# Nanobody variants against a surface-adhesin protein E-like domain

The target is a bacterial surface-adhesin protein E-like domain-containing protein.

Target sequence: MRQFLAIGILAFPFCAMANWSEYAVQPNGDVHFFDSSRIERQGNVVTVWTRVRYKTSIMAASSYQSRVRINCVDKSEAIVQSTFFSDREWEKPAMATNKNAKPAVPVQDKSPSARLMNLVCGL

Starting nanobody (each chain is numbered sequentially): EVQLVESGGGLVQTGDSLRLSCAASGSTLGIEMEAWFRQAPGKQRELVARVLFNGKTKYADFAKVRFTISRDTAKQTVYLQMSSLRPEDTAVYYCAVFINIQQYWGQGTQVTVSS

The two are predicted to dock like this:
């Protein structure tokens, strides 16, 4: 008597796990991360999620998450979404989320943004 | 370049009211947060009140009843209305703004409350 054990595979929707990679530590102790699992590319433009853990809270925010659009040719960046958190680990409910894109600004030399641009643009 | 100019400080008596103003100029597009801080002699600087881009406020416990943060976006100005002032409110008051992951500070305005 051969019984086939039908193992039901639960089909979970594909949910990309975030992969927060540290890419900068500032002299003031702020730590910068980007999500290497969510890099979007359209031509010369790269869009990526970033995080900052503050050493010392800023106006009652202890961490920050943003969606950043980087132009790899003109070397500019724009914050297109930002979220502040009251804890250092992005675990508490968001304080607020701003979905209004900001104007592009030149990436400053020797900044966390410059390190991120070099990483995601292959510079 | 972002510049912040505080005004409205001074010497007042217990029970008086003051309104502090902070005028922002320069590249102020995309202000995420605006705040007032204070620092008394020999003490650490402390948050008094903060307002988010969406108008949501937070107050320190000492300020929650007596102080009101507000803004006039057309004038790019943030205010701190202080009522029922006490000697322990004596401090240098600073405004600050958060723009493009960067925090900017004013030079501060002195508030002195006499008995």
């Amino acid at each position: 008597m051969r019984q086939f054990l039908a193992i039901g595979i639960l089909a979970f929707p594909f949910c990309a796990m975030a992969n927060w990679s540290e890419y900068a530590v500032q002299p003031n102790g702020d730590v910068h991360f980007f999500d290497s699992s969510r890099i979007e590319r359209q031509g010369n433009v790269v869009t990526v999620w970033t995080r900052v853990r503050y050493k010392t809270s800023i106006m009652a925010a202890s961490s920050y998450q943003s969606r950043v659009r980087i132009n790899c040719v003109d070397k500019s960046e724009a914050i297109v979404q930002s979220t502040f958190f009251s804890d250092r680990e992005w675990e508490k409910p968001a304080m607020a989320t701003n979905k209004n894109a900001k104007p592009a600004v030149p990436v400053q030399d020797k900044s966390p943004s410059a390190r991120l641009m070099n990483l995601v643009c292959g510079l | 370049e972002v510049q912040l100019v505080e005004s409205g400080g001074g010497l007042v008596q217990t029970g008086d009211s003051l309104r502090l103003s902070c005028a922002a100029s320069g590249s102020t597009l995309g202000i995420e947060m605006e705040a007032w801080f204070r620092q008394a002699p020999g003490k650490q600087r402390e948050l008094v009140a903060r307002v988010l881009f969406n108008g949501k406020t937070k107050y320190a416990d000492f300020a929650k009843v007596r102080f009101t943060i507000s803004r006039d976006t057309a004038k790019q100005t943030v205010y701190l209305q202080m009522s029922s002032l006490r000697p322990e409110d004596t401090a240098v008051y600073y405004c600050a703004v958060f723009i493009n992951i960067q925090q900017y500070w004013g030079q501060g305005t002195q508030v002195t409350v006499s008995s």

All structures and binding changes here are computed, not measured, and reflect how a structure prediction model rates each variant's interface.

## L29→Y/F53→L

How do these swaps in the binder's CDR1 and CDR2 compare with the starting design, the first reference?

Predicted affinity falls. Binder F53 lies along the target's A96, T97 and N98, whereas leucine meets the target's M59, F84 and M95 in a shifted pose. Binder Y29 reaches target V105 and other contacts form, but binder E32 loses its hydrogen bonds to target S82 and N98, which may outweigh the gains.

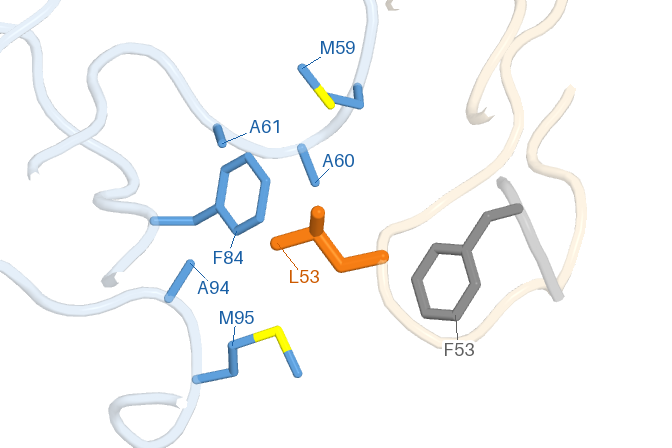
F53→L near target M59, F84 and M95, with the old binder laid onto the new pose, the old side chain gray, the new one orange and target residues blue. Throughout, dashed lines are the polar contacts of just the one model drawn; the description keeps to bonds found in a majority of the models.

## R50→K/V97→I

What follows from conservative swaps in CDR2 and CDR3?

The modelled interface deteriorates sharply, and no reliable pose emerges. Binder R50 rests against target M59, which binder V97 only grazes. Lysine keeps the charge but is shorter and lacks arginine's flat guanidinium group, which may matter here, though the swaps cannot be separated.

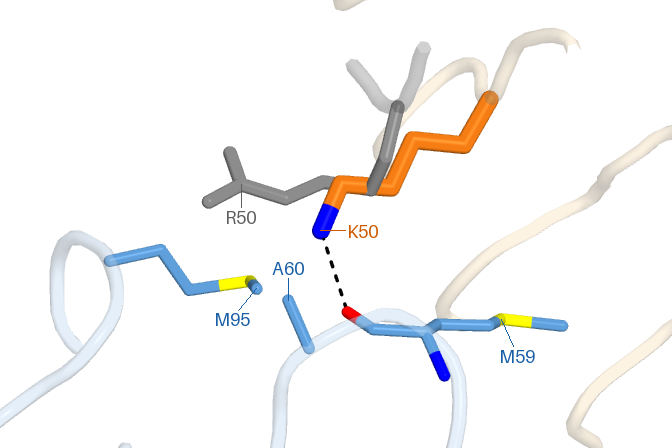
R50→K beside target M59, A60 and M95.

## M33→P/F53→W/F98→P

How does the binder fare with prolines in CDR1 and CDR3 and a larger ring in CDR2?

It scores far below the reference, with no dependable placement on the target. Binder M33 and F98 both cover the target's hydrophobic I58, M59 and F84. Prolines would offer less surface and constrain the backbone, while tryptophan might crowd the site of binder F53.

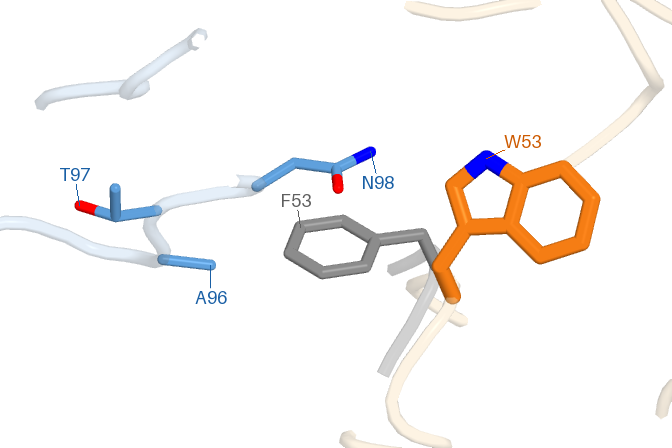
F53→W near target A96, T97 and N98, with the variant laid onto the earlier pose.

## E32→Y/A35→R/F98→I

What if the binder trades an acid for a ring, an alanine for arginine and a ring for isoleucine?

The predicted effect is strongly negative, and the pose becomes uncertain. Tyrosine cannot reproduce binder E32's salt bridge with target K102. Arginine brings bulk and charge where binder A35 meets target M59, and isoleucine lacks the broad face of binder F98. Any of these could contribute.

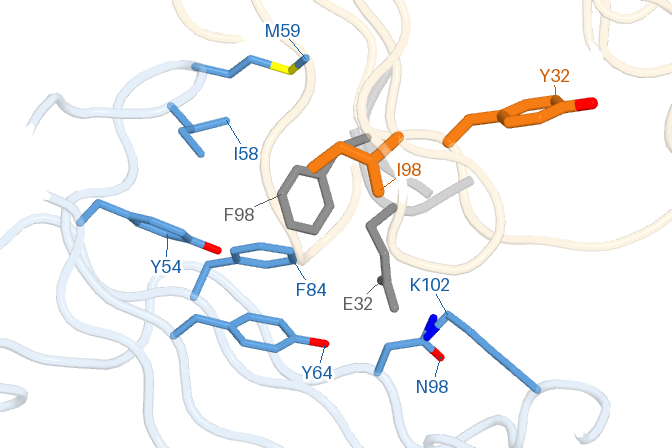
E32→Y/F98→I among target Y54, M59, F84 and K102, with the variant laid onto the earlier pose.

## F53→M/N100→W

What happens when CDR2 gives up an aromatic residue and CDR3 gains one?

Predicted affinity falls steeply, leaving no trustworthy pose. Methionine replaces binder F53's rigid ring against target A96, T97 and N98. Binder N100 only brushes target I79, K102 and V105, but light contact need not mean room for tryptophan.

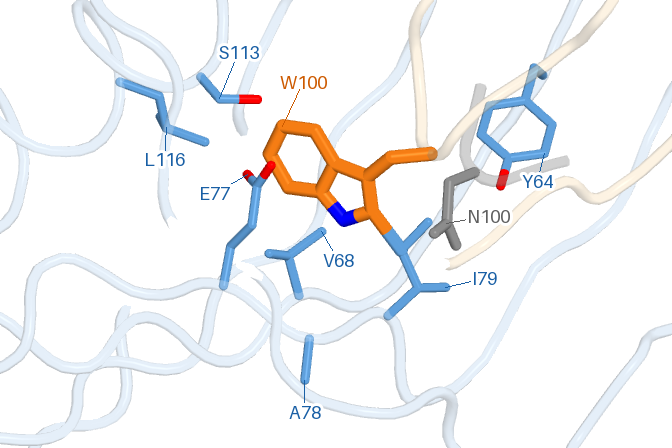
N100→W near target Y64, E77 and I79.

## I99→L

Does moving a side-chain branch in CDR3 matter?

The swap is computed to be favorable, and this mutant becomes the reference. Neither residue touches the target steadily. Elsewhere, binder E32 gains a hydrogen bond to target Y64, binder F98 also meets that tyrosine, and binder F53 reaches target F84. The effect appears indirect, perhaps because leucine lets the loop settle differently.

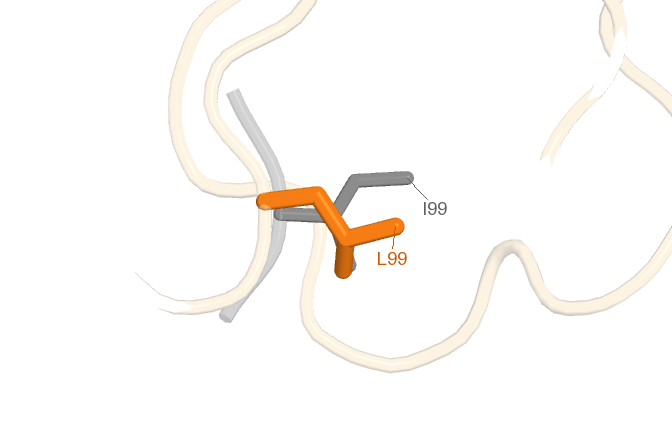
I99→L, with no target residue close enough to be drawn.

## G30→Y/R50→Y/N54→T

How do two tyrosines and a threonine across CDR1 and CDR2 fare?

The mutant scores well below the reference. Binder Y30 gains contact with target K102 and P103, and binder T54 makes no lasting contact. In the reference, binder R50 lies against target M59 and hydrogen-bonds to its backbone; tyrosine gives up both for target A60 and M95. Binder K58 also leaves target A60. The new contacts seem a poor exchange for the old.

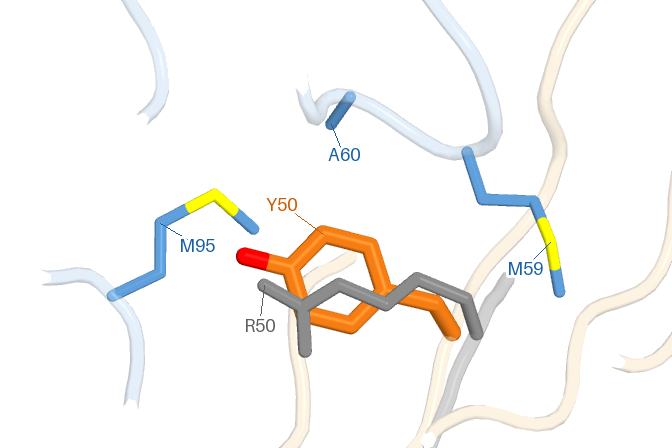
R50→Y beside target M59, A60 and M95.

## A96→Y/I101→T

What comes of enlarging one CDR3 residue and making another polar?

The modelled interface deteriorates greatly, with no convincing pose. Binder I101 sits against target Y64 and I79, and threonine offers them less hydrophobic surface. Binder A96 hardly touches target M59, and a tyrosine there might disturb the nanobody's own packing.

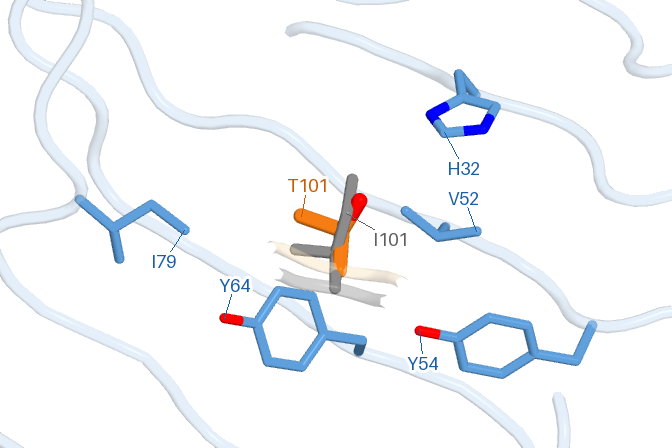
I101→T near target Y54, Y64 and I79.

## G30→T/V97→T

How does the binder respond to threonines in CDR1 and CDR3?

The pair is computed to be highly unfavorable. Binder T30 leans on target K102, while binder T97, like valine, only skims target M59. Binder L29 loses target P103, binder E32 its hydrogen bond to target Y64, and binder F53 target F84. Replacing a flexible glycine may reshape CDR1, though this mutant alone cannot show that.

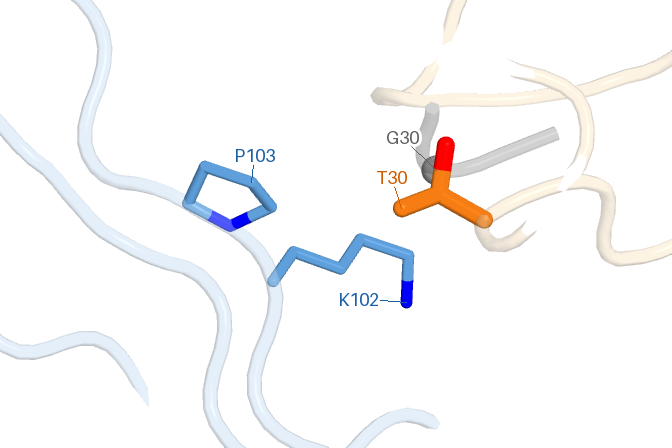
G30→T beside target K102 and P103.

## E32→D/F98→Y/Q102→R

What do a shorter acid in CDR1 and an added hydroxyl and charge in CDR3 do?

Predicted affinity rises, and all three swaps enter the reference. Binder Y98 keeps contact with target Y54, I58, M59 and F84 and adds a hydrogen bond to that Y54, though it leaves target Y64. Binder D32 drops the hydrogen bonds to target Y64 and S82 but keeps the one to target N98 and the salt bridge with target K102.

That lysine also gains a hydrogen bond from binder G30's backbone and contact with binder L99. Binder R102 has no steady partner. The new hydrogen bonds plausibly help, but no single swap can be credited.

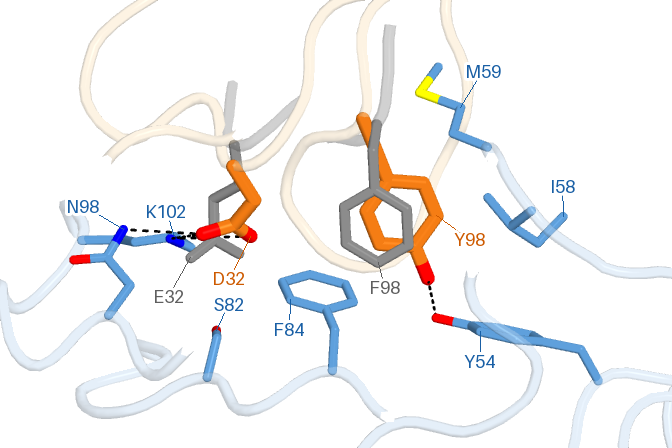
F98→Y/E32→D among target Y54, M59, F84, N98 and K102.

## V97→T

What does this CDR3 swap do alone?

Predicted affinity is essentially unchanged, and the reference keeps valine. The two side chains have similar shapes, and both only graze target M59. This points to G30→T as the likelier cause of the earlier drop, although the reference has since changed.

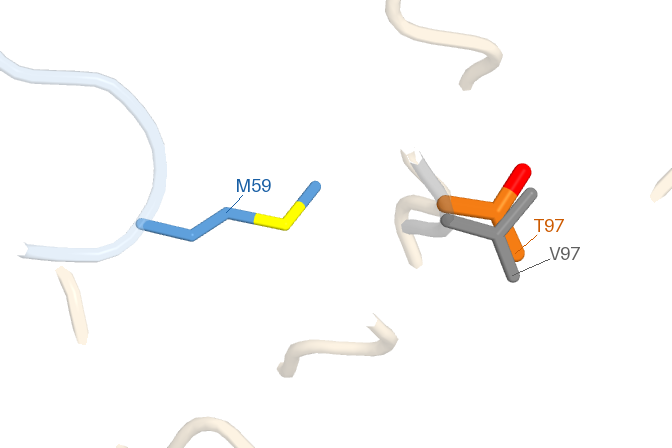
V97→T beside target M59.

## L29→I/L52→F

How does an isoleucine in CDR1 fare alongside a new ring in CDR2?

The modelled interface improves, making this the new reference. Binder I29 touches target P103 just as leucine does. Binder L52 meets only target M95, whereas phenylalanine spans the target's F84, M95 and A96. Binder K56 gains a hydrogen bond to the backbone of target M95, while binder M33 loses target I58. The ring's wider coverage is a plausible explanation, but it is not tested alone.

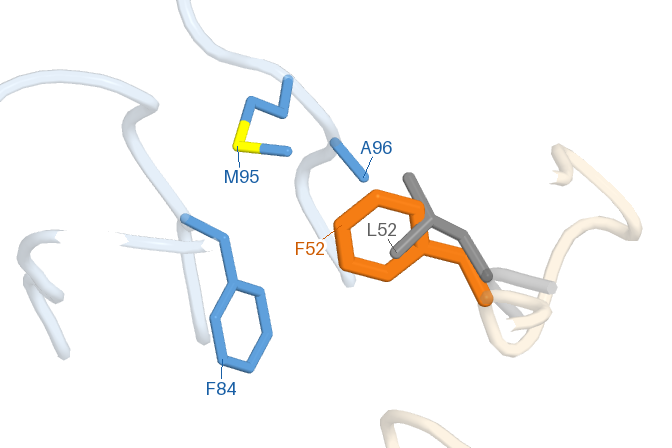
L52→F against target F84, M95 and A96.

## F52→Y/F53→R/N100→Q

What if CDR2 becomes more polar and a CDR3 amide grows longer?

The predicted effect is severely negative, and no pose can be trusted. Tyrosine adds a hydroxyl where binder F52 covers nonpolar target residues, and arginine replaces binder F53's ring with a flexible charge. Either might suit this surface poorly. Glutamine's role at the lightly engaged binder position 100 is unclear.

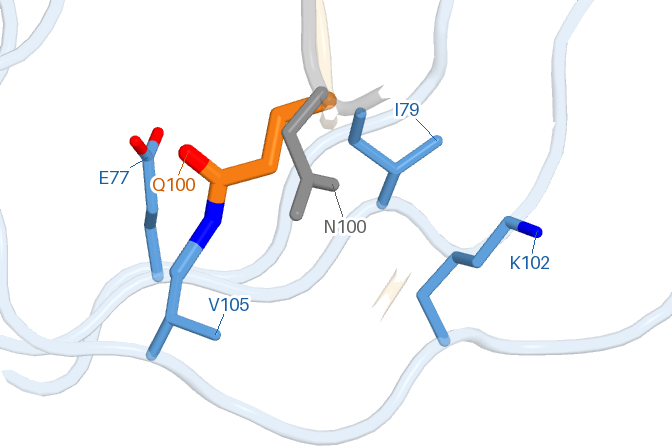
N100→Q near target E77, I79, K102 and V105.

## R50→D/L99→F

What follows a charge reversal in CDR2 and an added ring in CDR3?

Predicted affinity falls a long way. Binder D50 scarcely reaches target M59 and cannot donate arginine's hydrogen bond to its backbone. Binder F99 loses leucine's contact with target K102. The loosening spreads: binder L47, F52 and I101 part from target M59, F84 and I79, respectively.

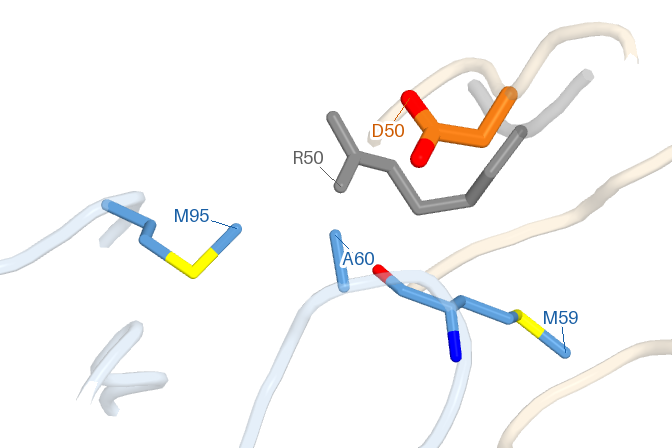
R50→D near target M59, A60 and M95.

## F52→L/Y98→F/I101→E

How does the binder do with two reversions and an acid in CDR3?

It scores below the reference. Binder L52 retains only target M95, and binder K56 loses its hydrogen bond there. Binder F98 no longer bonds to or touches target Y54. Binder E101 still meets target Y64 and I79, but puts a charge against largely nonpolar side chains. The result fits a benefit from binder F52 and Y98 without isolating either.

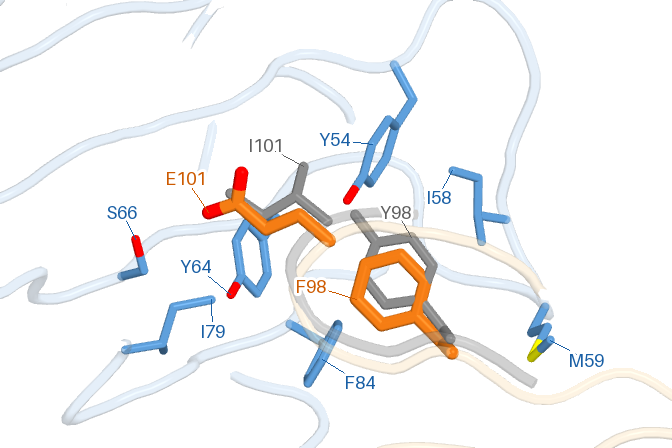
Y98→F/I101→E among target Y54, M59, Y64, I79 and F84.

## Y98→R

What is the effect of arginine at this CDR3 position?

The swap is computed to be very unfavorable. Arginine keeps the hydrogen bond to target Y54 and touches the same target residues, including I58, M59 and F84, and binder N100 even gains target I79. The contacts therefore do not explain the drop. A neutral aromatic ring probably suits this hydrophobic patch better than a flexible, charged chain.

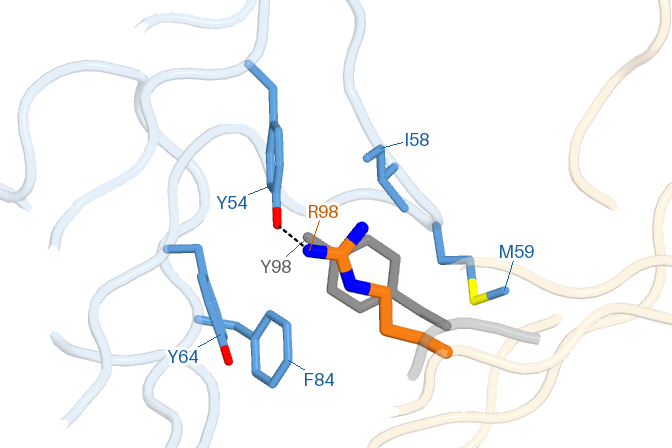
Y98→R among target Y54, I58, M59 and F84.

## M33→V/F53→L/N100→V

What happens with a branched aliphatic swap in each CDR?

The modelled interface deteriorates markedly, and the binder finds no reliable placement. Valine may be too short to reach target M59 and F84 as binder M33 does, and leucine again replaces the ring beside target A96, T97 and N98. The share due to binder V100 is unknown.

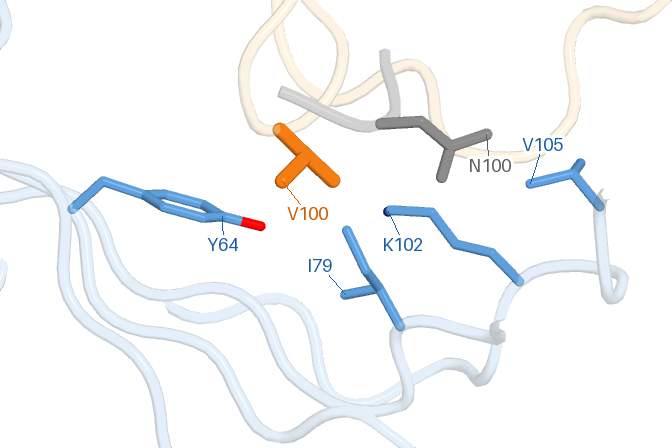
N100→V near target Y64, I79, K102 and V105, with the variant laid onto the earlier pose.

## D32→N/R50→F/F53→L

How does the binder respond to neutralizing two charges and shrinking a CDR2 side chain?

This mutant scores far below the reference and lacks a credible pose. Asparagine cannot form binder D32's salt bridge with target K102, and phenylalanine cannot donate binder R50's hydrogen bond to target M59. With binder F53's ring also gone, several likely anchors change together.

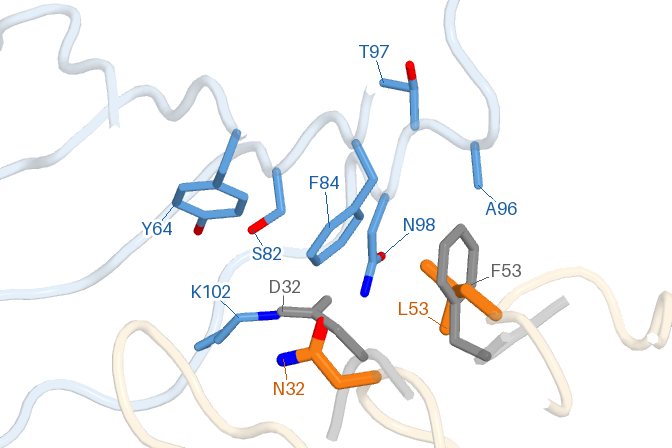
D32→N/F53→L near target F84, N98 and K102, with the variant laid onto the earlier pose.

## D32→E/R50→I/F53→S

What about a longer acid in CDR1 with two smaller CDR2 residues?

The predicted effect is heavily negative. Binder E32 hydrogen-bonds to target Y64 and S82, but its links to target N98 and K102 are gone. Binder I50 only brushes target M59, and binder S53 trades broad packing for a hydrogen bond to target N98. Binder L47, K58 and L99 lose their target contacts too. The new polar bonds apparently do not repay these losses.

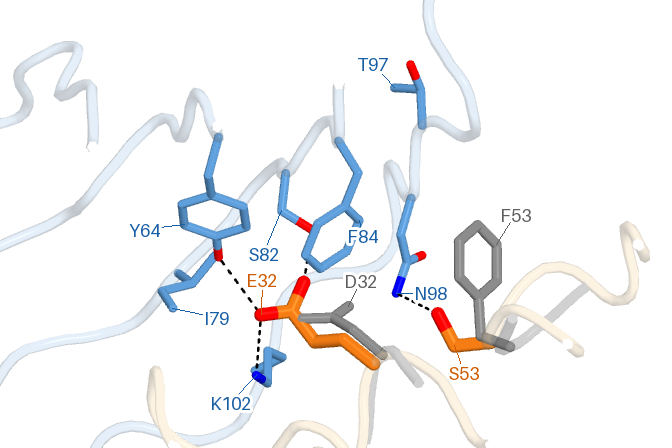
D32→E/F53→S among target Y64, S82, F84, N98 and K102.

## What the target wants from a binder

The best design carries L29→I/E32→D/L52→F/F98→Y/I99→L/Q102→R. It scores far above the start, and its interface is predicted with confidence.

Final sequence: EVQLVESGGGLVQTGDSLRLSCAASGSTIGIDMEAWFRQAPGKQRELVARVFFNGKTKYADFAKVRFTISRDTAKQTVYLQMSSLRPEDTAVYYCAVYLNIRQYWGQGTQVTVSS

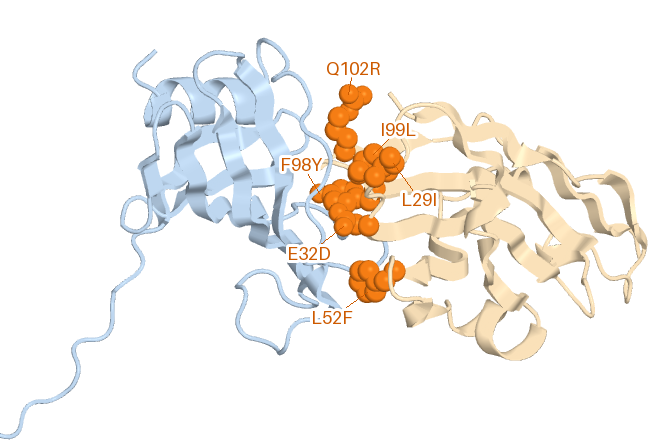
The final complex, with the target pale blue, the binder pale orange and side chains that differ from the start as orange spheres.

The predictions favor a nonpolar cradle for the target's loop residue M59, built from binder M33, A35, F37, L47 and Y98. Binder R50 adds a hydrogen bond to that loop's backbone. Every mutant replacing this arginine scores lower, though each carries other swaps.

Aromatic rings are favored at binder positions 52, 53 and 98. Phenylalanines at the first two cover the target's F84 and its strand from M95 to N98. Tyrosine at the third combines hydrophobic packing with a hydrogen bond to target Y54.

Around target K102, the predictions favor an acid at binder position 32, glycine at 30 and leucine at 99. Aliphatic side chains at binder positions 29 and 101 meet target P103 and the target's Y64 and I79, respectively, while binder position 97 tolerates threonine.

The clearest thing to avoid is arginine at binder position 98, which lowers predicted affinity sharply on its own. Combined swaps also argue against removing binder R50, F53 or the acid at 32, shortening binder M33, or enlarging binder G30, even when the replacement makes new contacts.